The binder covers a patch of strands, loops and helices on the DUF385 domain-containing protein of Ktedonosporobacter rubrisoli, where valines, leucines and tryptophans lie among charged side chains.

Target sequence: MFCSLNSKDDSMATNLAHLASEEVFYLTTIGRVSGRPHKVELWFALNGQTLYILHEGVVGDWIKNVERQPDVLVTIKDTQFTGKARLVKDRKEDELARQLLAGKYQKSADHLVEWVHAPLCFAVDLTI

The binder is an antibody Fv, numbered sequentially along each chain.

Starting design: VH: EVQLVESGGGLVQPGGSLRLSCAASGFDFDDDTIHWVRQAPGKGLEWVASIDQDFDLTSYADSVKGRFTISADTSKNTAYLQMNSLRAEDTAVYYCARAEDDDGDISDPGVSLHYWGQGTLVTVSS VL: DIQMTQSPSSLSASVGDRVTITCRASQSIGRYLAWYQQKPGKAPKLLIYSASTLQSGVPSRFSGSRSGTDFTLTISSLQPEDFATYYCQQSYRLFTFGQGTKVEIK

Predicted complex (target, then binder):
Amino acid sequence: MFCSLNSKDDSMATNLAHLASEEVFYLTTIGRVSGRPHKVELWFALNGQTLYILHEGVVGDWIKNVERQPDVLVTIKDTQFTGKARLVKDRKEDELARQLLAGKYQKSADHLVEWVHAPLCFAVDLTI
Amino acid sequence: EVQLVESGGGLVQPGGSLRLSCAASGFDFDDDTIHWVRQAPGKGLEWVASIDQDFDLTSYADSVKGRFTISADTSKNTAYLQMNSLRAEDTAVYYCARAEDDDGDISDPGVSLHYWGQGTLVTVSS
Amino acid sequence: DIQMTQSPSSLSASVGDRVTITCRASQSIGRYLAWYQQKPGKAPKLLIYSASTLQSGVPSRFSGSRSGTDFTLTISSLQPEDFATYYCQQSYRLFTFGQGTKVEIK
Repeated sequence: MFCSLNSKDDSMATNLAHLASEEVFYLTTIGRVSGRPHKVELWFALNGQTLYILHEGVVGDWIKNVERQPDVLVTIKDTQFTGKARLVKDRKEDELARQLLAGKYQKSADHLVEWVHAPLCFAVDLTI
Repeated sequence: EVQLVESGGGLVQPGGSLRLSCAASGFDFDDDTIHWVRQAPGKGLEWVASIDQDFDLTSYADSVKGRFTISADTSKNTAYLQMNSLRAEDTAVYYCARAEDDDGDISDPGVSLHYWGQGTLVTVSS
Repeated sequence: DIQMTQSPSSLSASVGDRVTITCRASQSIGRYLAWYQQKPGKAPKLLIYSASTLQSGVPSRFSGSRSGTDFTLTISSLQPEDFATYYCQQSYRLFTFGQGTKVEIK
């Protein structure tokens, strides 16, 4: 019998590594005015149970939403996790996150240079 | 009611400077993002600069980088665009704009500009 | 930079016509696209965000669609108040507007 994907809490801790190669994930935030869920597609990298995001460009709703309500839903492929979003402020964590994201998406030193140096780096600490 | 009112436009010689103001009301200015968009006579829209006050983050179009500075004064509910080393191609109507706050049915992954001021004309001419 | 190539640059149409305006992104931008209407001497007005979602108060004759990097604004039955210039705008990375499409009376 195949396992239910709804058993994601404990079994998904051992399976995160195979999800790391997915190109995108979906972040669901809670609207800061409406209280309703808002889903966005983003690039990501994993380090253990922490998911990293770089943001290039102007601040949009999902960033303001997580600032007000950091509890989020993370969907990678067909697997869902809960987590807490935060702005990465520690210099060593910031450097690690950017190395992981660059390693995943940057094809050469000349590729995605502005994105790799994006002004904002977010982390989601997954609950497993 | 959200309102954005630009001011400070006028005639200036090339190489000169001008400061535009965007007076805001009807929303919480302290944690908002304000954008400047310009339109040369008979031409299309061009984004110029943005400021987000929560993250103290400014962004600029390549065409103005190093010459323009966006800032805000929360005590006056006003954003500013300081324009230095002005060129003829900077001649435009300058709009300030903002996005709507999340209103429940919006699933906007990006930034869409719901509110615009009336614009202020900057003419750079010798 | 992400370039937005809008076509046509202008068109002539009669009241009641179906009007289609196309905007092509130079790379994938997902659904990070908005459409604006601008009348002479006025600020732009948001019509559509997230490629296909109508802004509150916009008539249902306006619709937006996406196929890959191609985006379309459709006016199903043109009205006198729809003669204006239309702009697409991406917000995937910073902001880039299309060059505009002027819709004129035939």

Every structure and every effect on binding here is a computed prediction rather than a measurement. Each variant is built on the running best and compared with it.

## Variant 1: VL position 32

VL Tyr32, in CDR-L1, grazes target Glu41 and Leu42. Does the Tyr32 to Phe variant hold the target more tightly?

Result: Seemingly not; its predicted grip loosens. Only a hydroxyl is removed, but no reliable pose emerges to explain the loss.

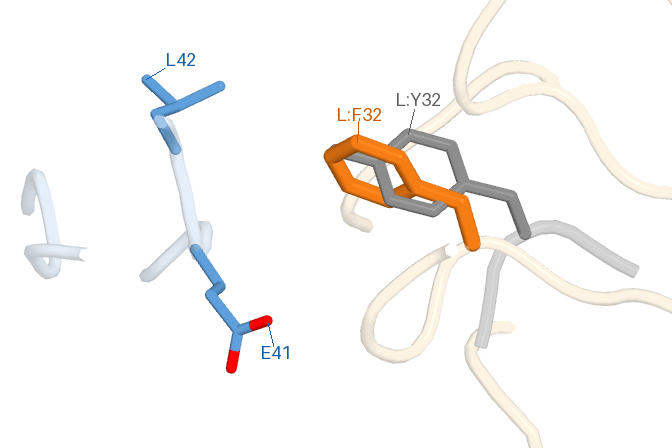
VL Tyr32 to Phe beside target Glu41 and Leu42, with the old side chain gray, the new orange and target residues blue. Dashes in these pictures mark polar contacts in a single prediction; the text goes by what most predictions agree on, which may be fewer bonds.

## Variant 2: VL position 93

VL Arg93, in CDR-L3, forms a salt bridge with target Glu56. Does Arg93 to Ile make a better binder?

Result: No, a worse one is predicted. Its placement is uncertain, but uncharged isoleucine cannot keep the bridge, a likely cost.

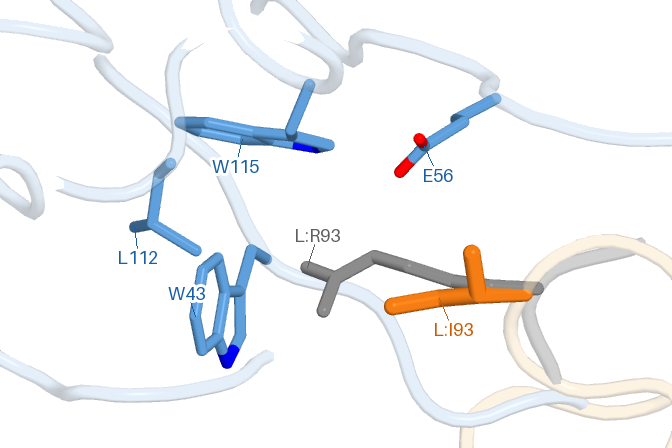
VL Arg93 to Ile, laid onto the earlier pose, near target Glu56 and Trp115.

## Variant 3: VH position 102

VH Asp102, in CDR-H3, hydrogen-bonds to target His38. Does Asp102 to Gln sacrifice binding strength?

Result: Yes, predicted strength is sacrificed. The pose is unresolved, though a longer, neutral side chain may suit this site less.

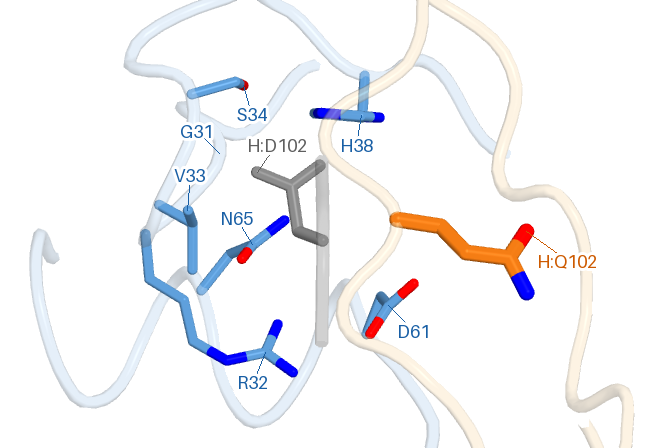
VH Asp102 to Gln, laid onto the earlier pose, near target Arg32, His38 and Asp61.

## Variant 4: VH position 52

VH Asp52, in CDR-H2, rests against target Val59. In what direction, if any, would Asp52 to Leu move binding?

Result: Downward, as modelled. Leucine might seem a natural partner for valine, and without a dependable pose the loss goes unexplained.

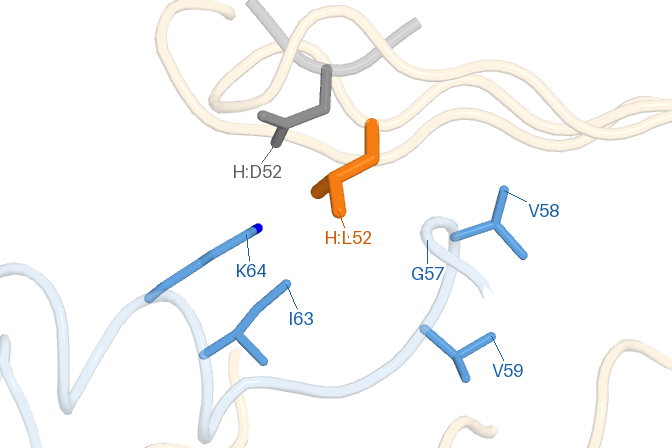
VH Asp52 to Leu near target Val59 and Lys64.

## Variant 5: VH 102 and VL 95

VH Asp102 bonds to target His38, while VL Phe95, in CDR-L3, presses on target Val58. Do Asp102 to Glu and Phe95 to Ser tighten the hold?

Result: Seemingly not; the computed grip loosens, and the starting design remains the running best. No clear pose emerges, and either the longer acid or the missing ring could be responsible.

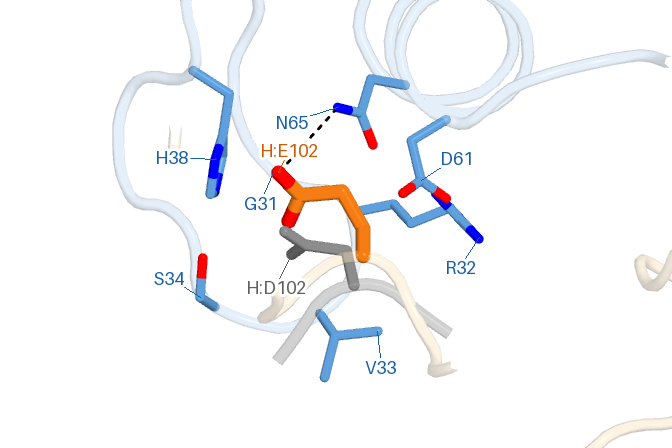
VH Asp102 to Glu near target Arg32, His38 and Asp61.

## Variant 6: VH 101 and VL 92

VH Asp101, in CDR-H3, forms a salt bridge with target Arg32; VL Tyr92, in CDR-L3, brushes target Trp43. Do Asp101 to Pro and Tyr92 to Phe make a better binder?

Result: Yes, by prediction, and both are carried forward. Pro101 trades the bridge for packing against target Val33, Phe92 has no consistent contact, and the VH Asp102 backbone gains a hydrogen bond to target Asp61. Proline may brace the loop, though neither substitution can be credited alone.

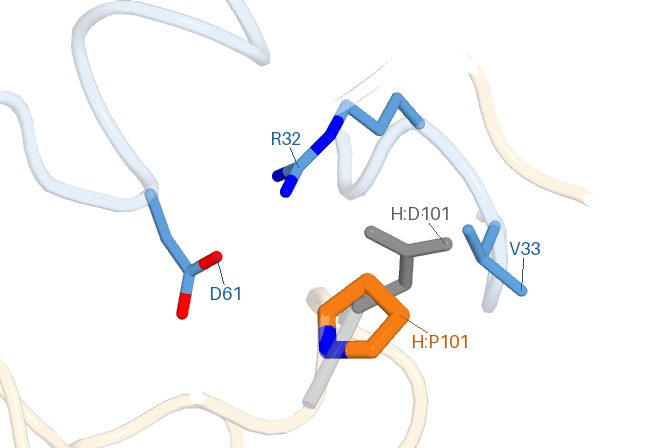
VH Asp101 to Pro near target Arg32, Val33 and Asp61.

## Variant 7: VL position 30

VL Gly30, in CDR-L1, makes no lasting target contact. Does Gly30 to Leu sacrifice binding strength?

Result: No, predicted strength improves, and Leu30 joins the running best. It nestles against target Val24, Leu42 and Trp43, while VL Ser28 and Phe92 also settle against that tryptophan. Covering this hydrophobic patch probably outweighs a new like-charge approach between VL Asp1 and target Glu114.

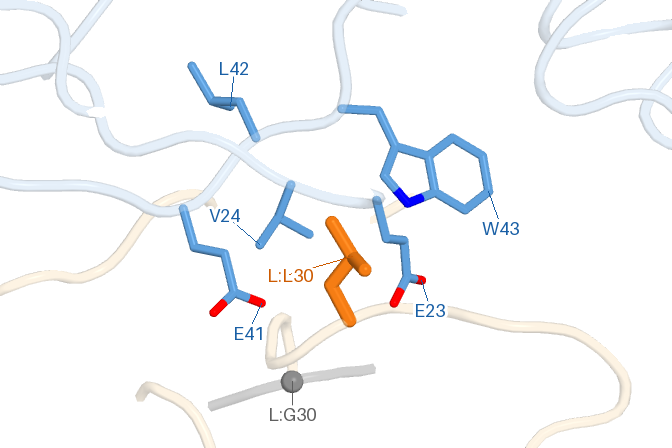
VL Gly30 to Leu near target Val24, Leu42 and Trp43.

## Variant 8: VH 32 and 104

VH Asp32, in CDR-H1, now only grazes target Lys64; VH Gly104, in CDR-H3, skims target Ser34 and Arg36 through His38. Which way, if any, would Asp32 to Tyr and Gly104 to Asp move binding?

Result: Downward, in the prediction. Both new side chains touch the target only lightly. VH Asp102 loses its packing against target Arg32 and Val33, which may outweigh new VL bonds to target Glu41.

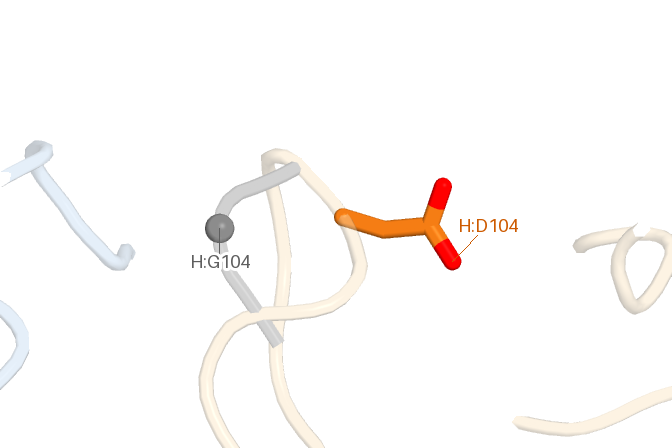
VH Gly104 to Asp, with the old binder laid onto the new pose and no target residue near enough to draw.

## Variant 9: VH 110 and VL 31

VH Gly110, in CDR-H3, brushes target Gly60, and VL Arg31, in CDR-L1, brushes target Glu41. Does the variant with Gly110 to Tyr and Arg31 to Tyr hold on more tightly?

Result: Seemingly not; its modelled grip loosens. Tyr110 meets target Val40 and hydrogen-bonds to the backbone of target Glu41, and Tyr31 leans on that glutamate. These added contacts do not explain the decline.

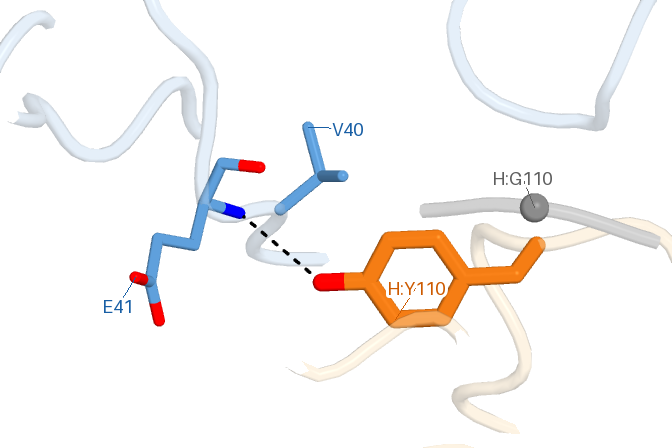
VH Gly110 to Tyr near target Val40 and Glu41.

## Variant 10: VL position 32

VL Tyr32 still grazes target Glu41 and Leu42. Does Tyr32 to Phe make the running best a better binder?

Result: Yes, it is predicted to, and Phe32 is kept. It packs against target Leu42; VL Asp1 no longer crowds target Glu114, though VH Asp102 loses packing against target Arg32. The same substitution loses in variant 1, so context matters: perhaps nearby VL Leu30 now provides a nonpolar setting that favors the bare ring.

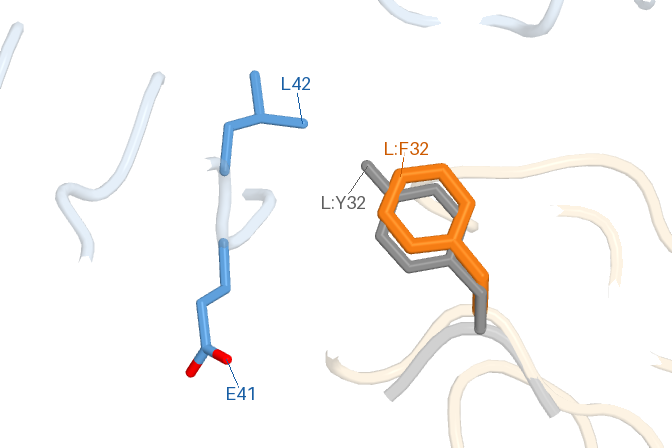
VL Tyr32 to Phe near target Glu41 and Leu42.

## Variant 11: VH 102 and 103

VH Asp102 now touches target Gly31 and hydrogen-bonds with target His38, Asp61 and the Arg32 backbone; VH Asp103 skims that histidine. Do Asp102 to Leu and Asp103 to Glu sacrifice strength?

Result: Yes, computed strength falls. Leu102 bonds through its backbone to target His38 and Asp61, and Glu103 reaches target Ser34. Losing the bond to target Arg32 may matter, but the two substitutions cannot be separated.

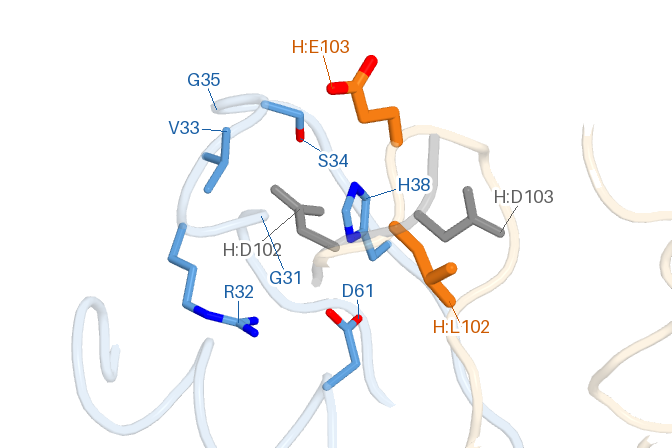
VH Asp102 to Leu and Asp103 to Glu near target Arg32, Ser34, His38 and Asp61.

## Variant 12: VH position 109

VH Pro109, in CDR-H3, sits against target Val40. In what direction, if any, would Pro109 to Ser move binding?

Result: Downward, as computed. Serine finds no stable contact, and VH Asp108 approaches the like-charged target Asp61. Proline probably supplies both nonpolar packing and loop shape.

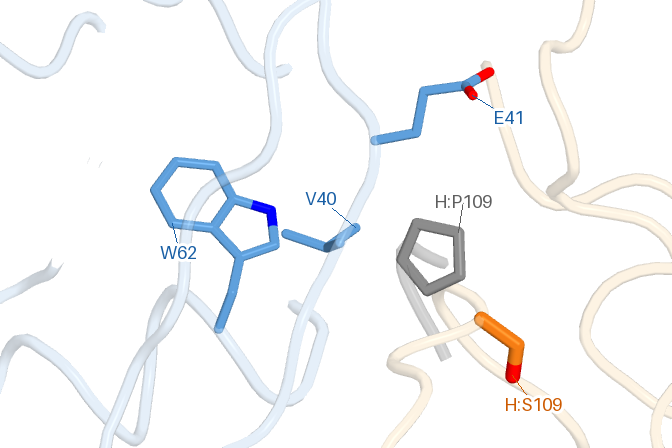
VH Pro109 to Ser near target Val40, Glu41 and Trp62.

## Variant 13: VH 32 and VL 30

VH Asp32 grazes target Lys64, and VL Leu30 lies against target Leu42 and Trp43. Do Asp32 to Tyr and Leu30 to Ile tighten the hold?

Result: Seemingly not; the predicted grip loosens greatly. Ile30 keeps both partners and adds target Glu41, while VH Tyr32 makes only glancing contacts. VH Asp102 loses its backbone bond to target Asp61, a possible cause, although the contacts hardly explain so large a drop.

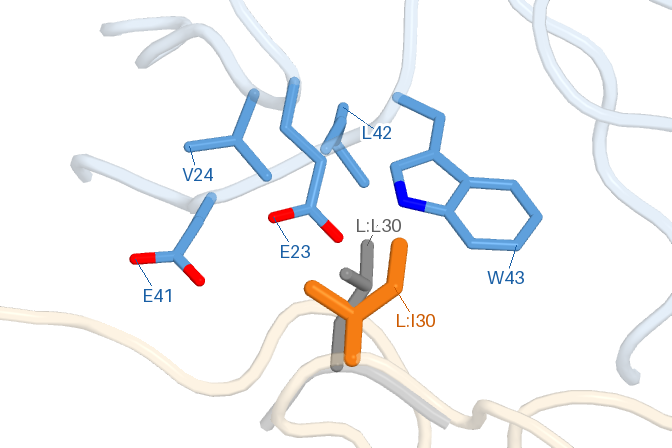
VL Leu30 to Ile near target Glu41, Leu42 and Trp43.

## Variant 14: VH 105 and VL 30

VH Asp105, in CDR-H3, forms a salt bridge with target Arg36, and VL Leu30 covers target Leu42 and Trp43. Do Asp105 to Thr and Leu30 to Phe make a better binder?

Result: No, a far worse one is predicted. Thr105 loses the bridge, Phe30 keeps only the tryptophan, and VH Pro109 no longer packs against target Val40. Lost charge, an ill-fitting ring or both may be responsible.

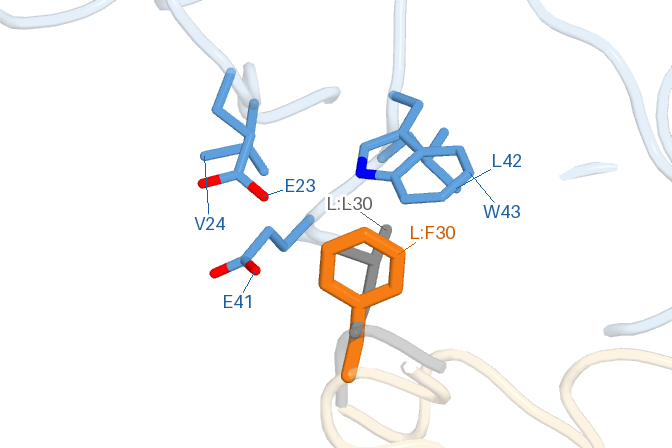
VL Leu30 to Phe near target Val24, Leu42 and Trp43.

## Variant 15: VL position 92

VL Phe92 now rests against target Trp43 and Trp115. Does Phe92 to Asn sacrifice binding strength?

Result: Yes, predicted strength falls sharply. Asn92 merely brushes target Gly57, and VL Phe32 loses its packing against target Leu42. A small polar amide apparently cannot replace a ring beside two tryptophans.

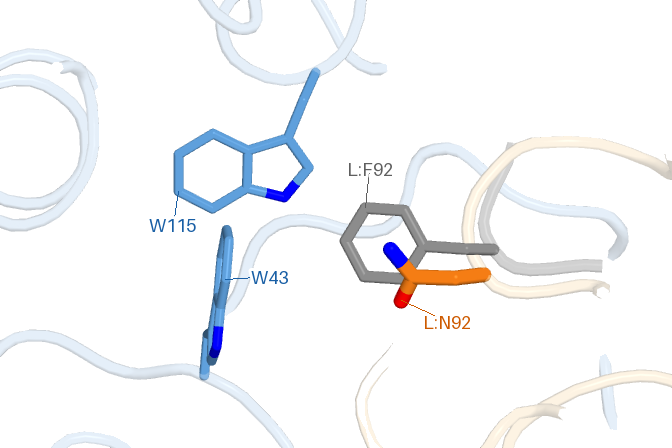
VL Phe92 to Asn near target Trp43 and Trp115.

## What this target wants

The overall best is variant 10, carrying VH Asp101 to Pro with VL Gly30 to Leu, Tyr32 to Phe and Tyr92 to Phe. Its interface is confidently modelled, and its predicted binding is far better than the starting design's.

Final design: VH: EVQLVESGGGLVQPGGSLRLSCAASGFDFDDDTIHWVRQAPGKGLEWVASIDQDFDLTSYADSVKGRFTISADTSKNTAYLQMNSLRAEDTAVYYCARAEPDDGDISDPGVSLHYWGQGTLVTVSS VL: DIQMTQSPSSLSASVGDRVTITCRASQSILRFLAWYQQKPGKAPKLLIYSASTLQSGVPSRFSGSRSGTDFTLTISSLQPEDFATYYCQQSFRLFTFGQGTKVEIK

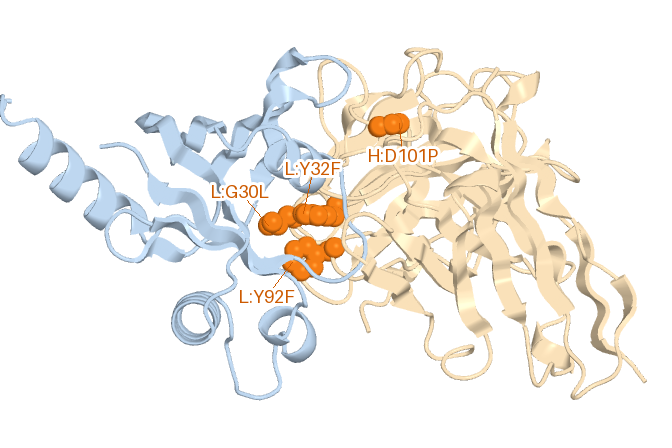
The final complex, with the target pale blue, the binder pale orange and the substituted side chains as orange spheres.

The predictions favor well-fitted nonpolar side chains over target Leu42, Trp43 and Trp115: leucine at VL 30, phenylalanine at VL 92 and, in that setting, phenylalanine at VL 32. VL Phe95, VH His35 and VH Val111 cover target Val58.

On the polar surface they favor short acids and complementary charges: VH Asp102 at target His38, VH Asp105 at target Arg36, and VL Arg93 at target Glu56. VH Asp52 also forms a salt bridge with target Lys64 in the final model. CDR-H3 fares best with proline at 109, while its proline at 101 is supported only as half of a pair.

They disfavor replacing VH Asp102, removing these paired charges, or putting a small polar residue at VL 92 or VH 109. Extra bulk and extra contacts do not guarantee better predicted binding, and a substitution that loses once can be worth retrying after its neighbors change.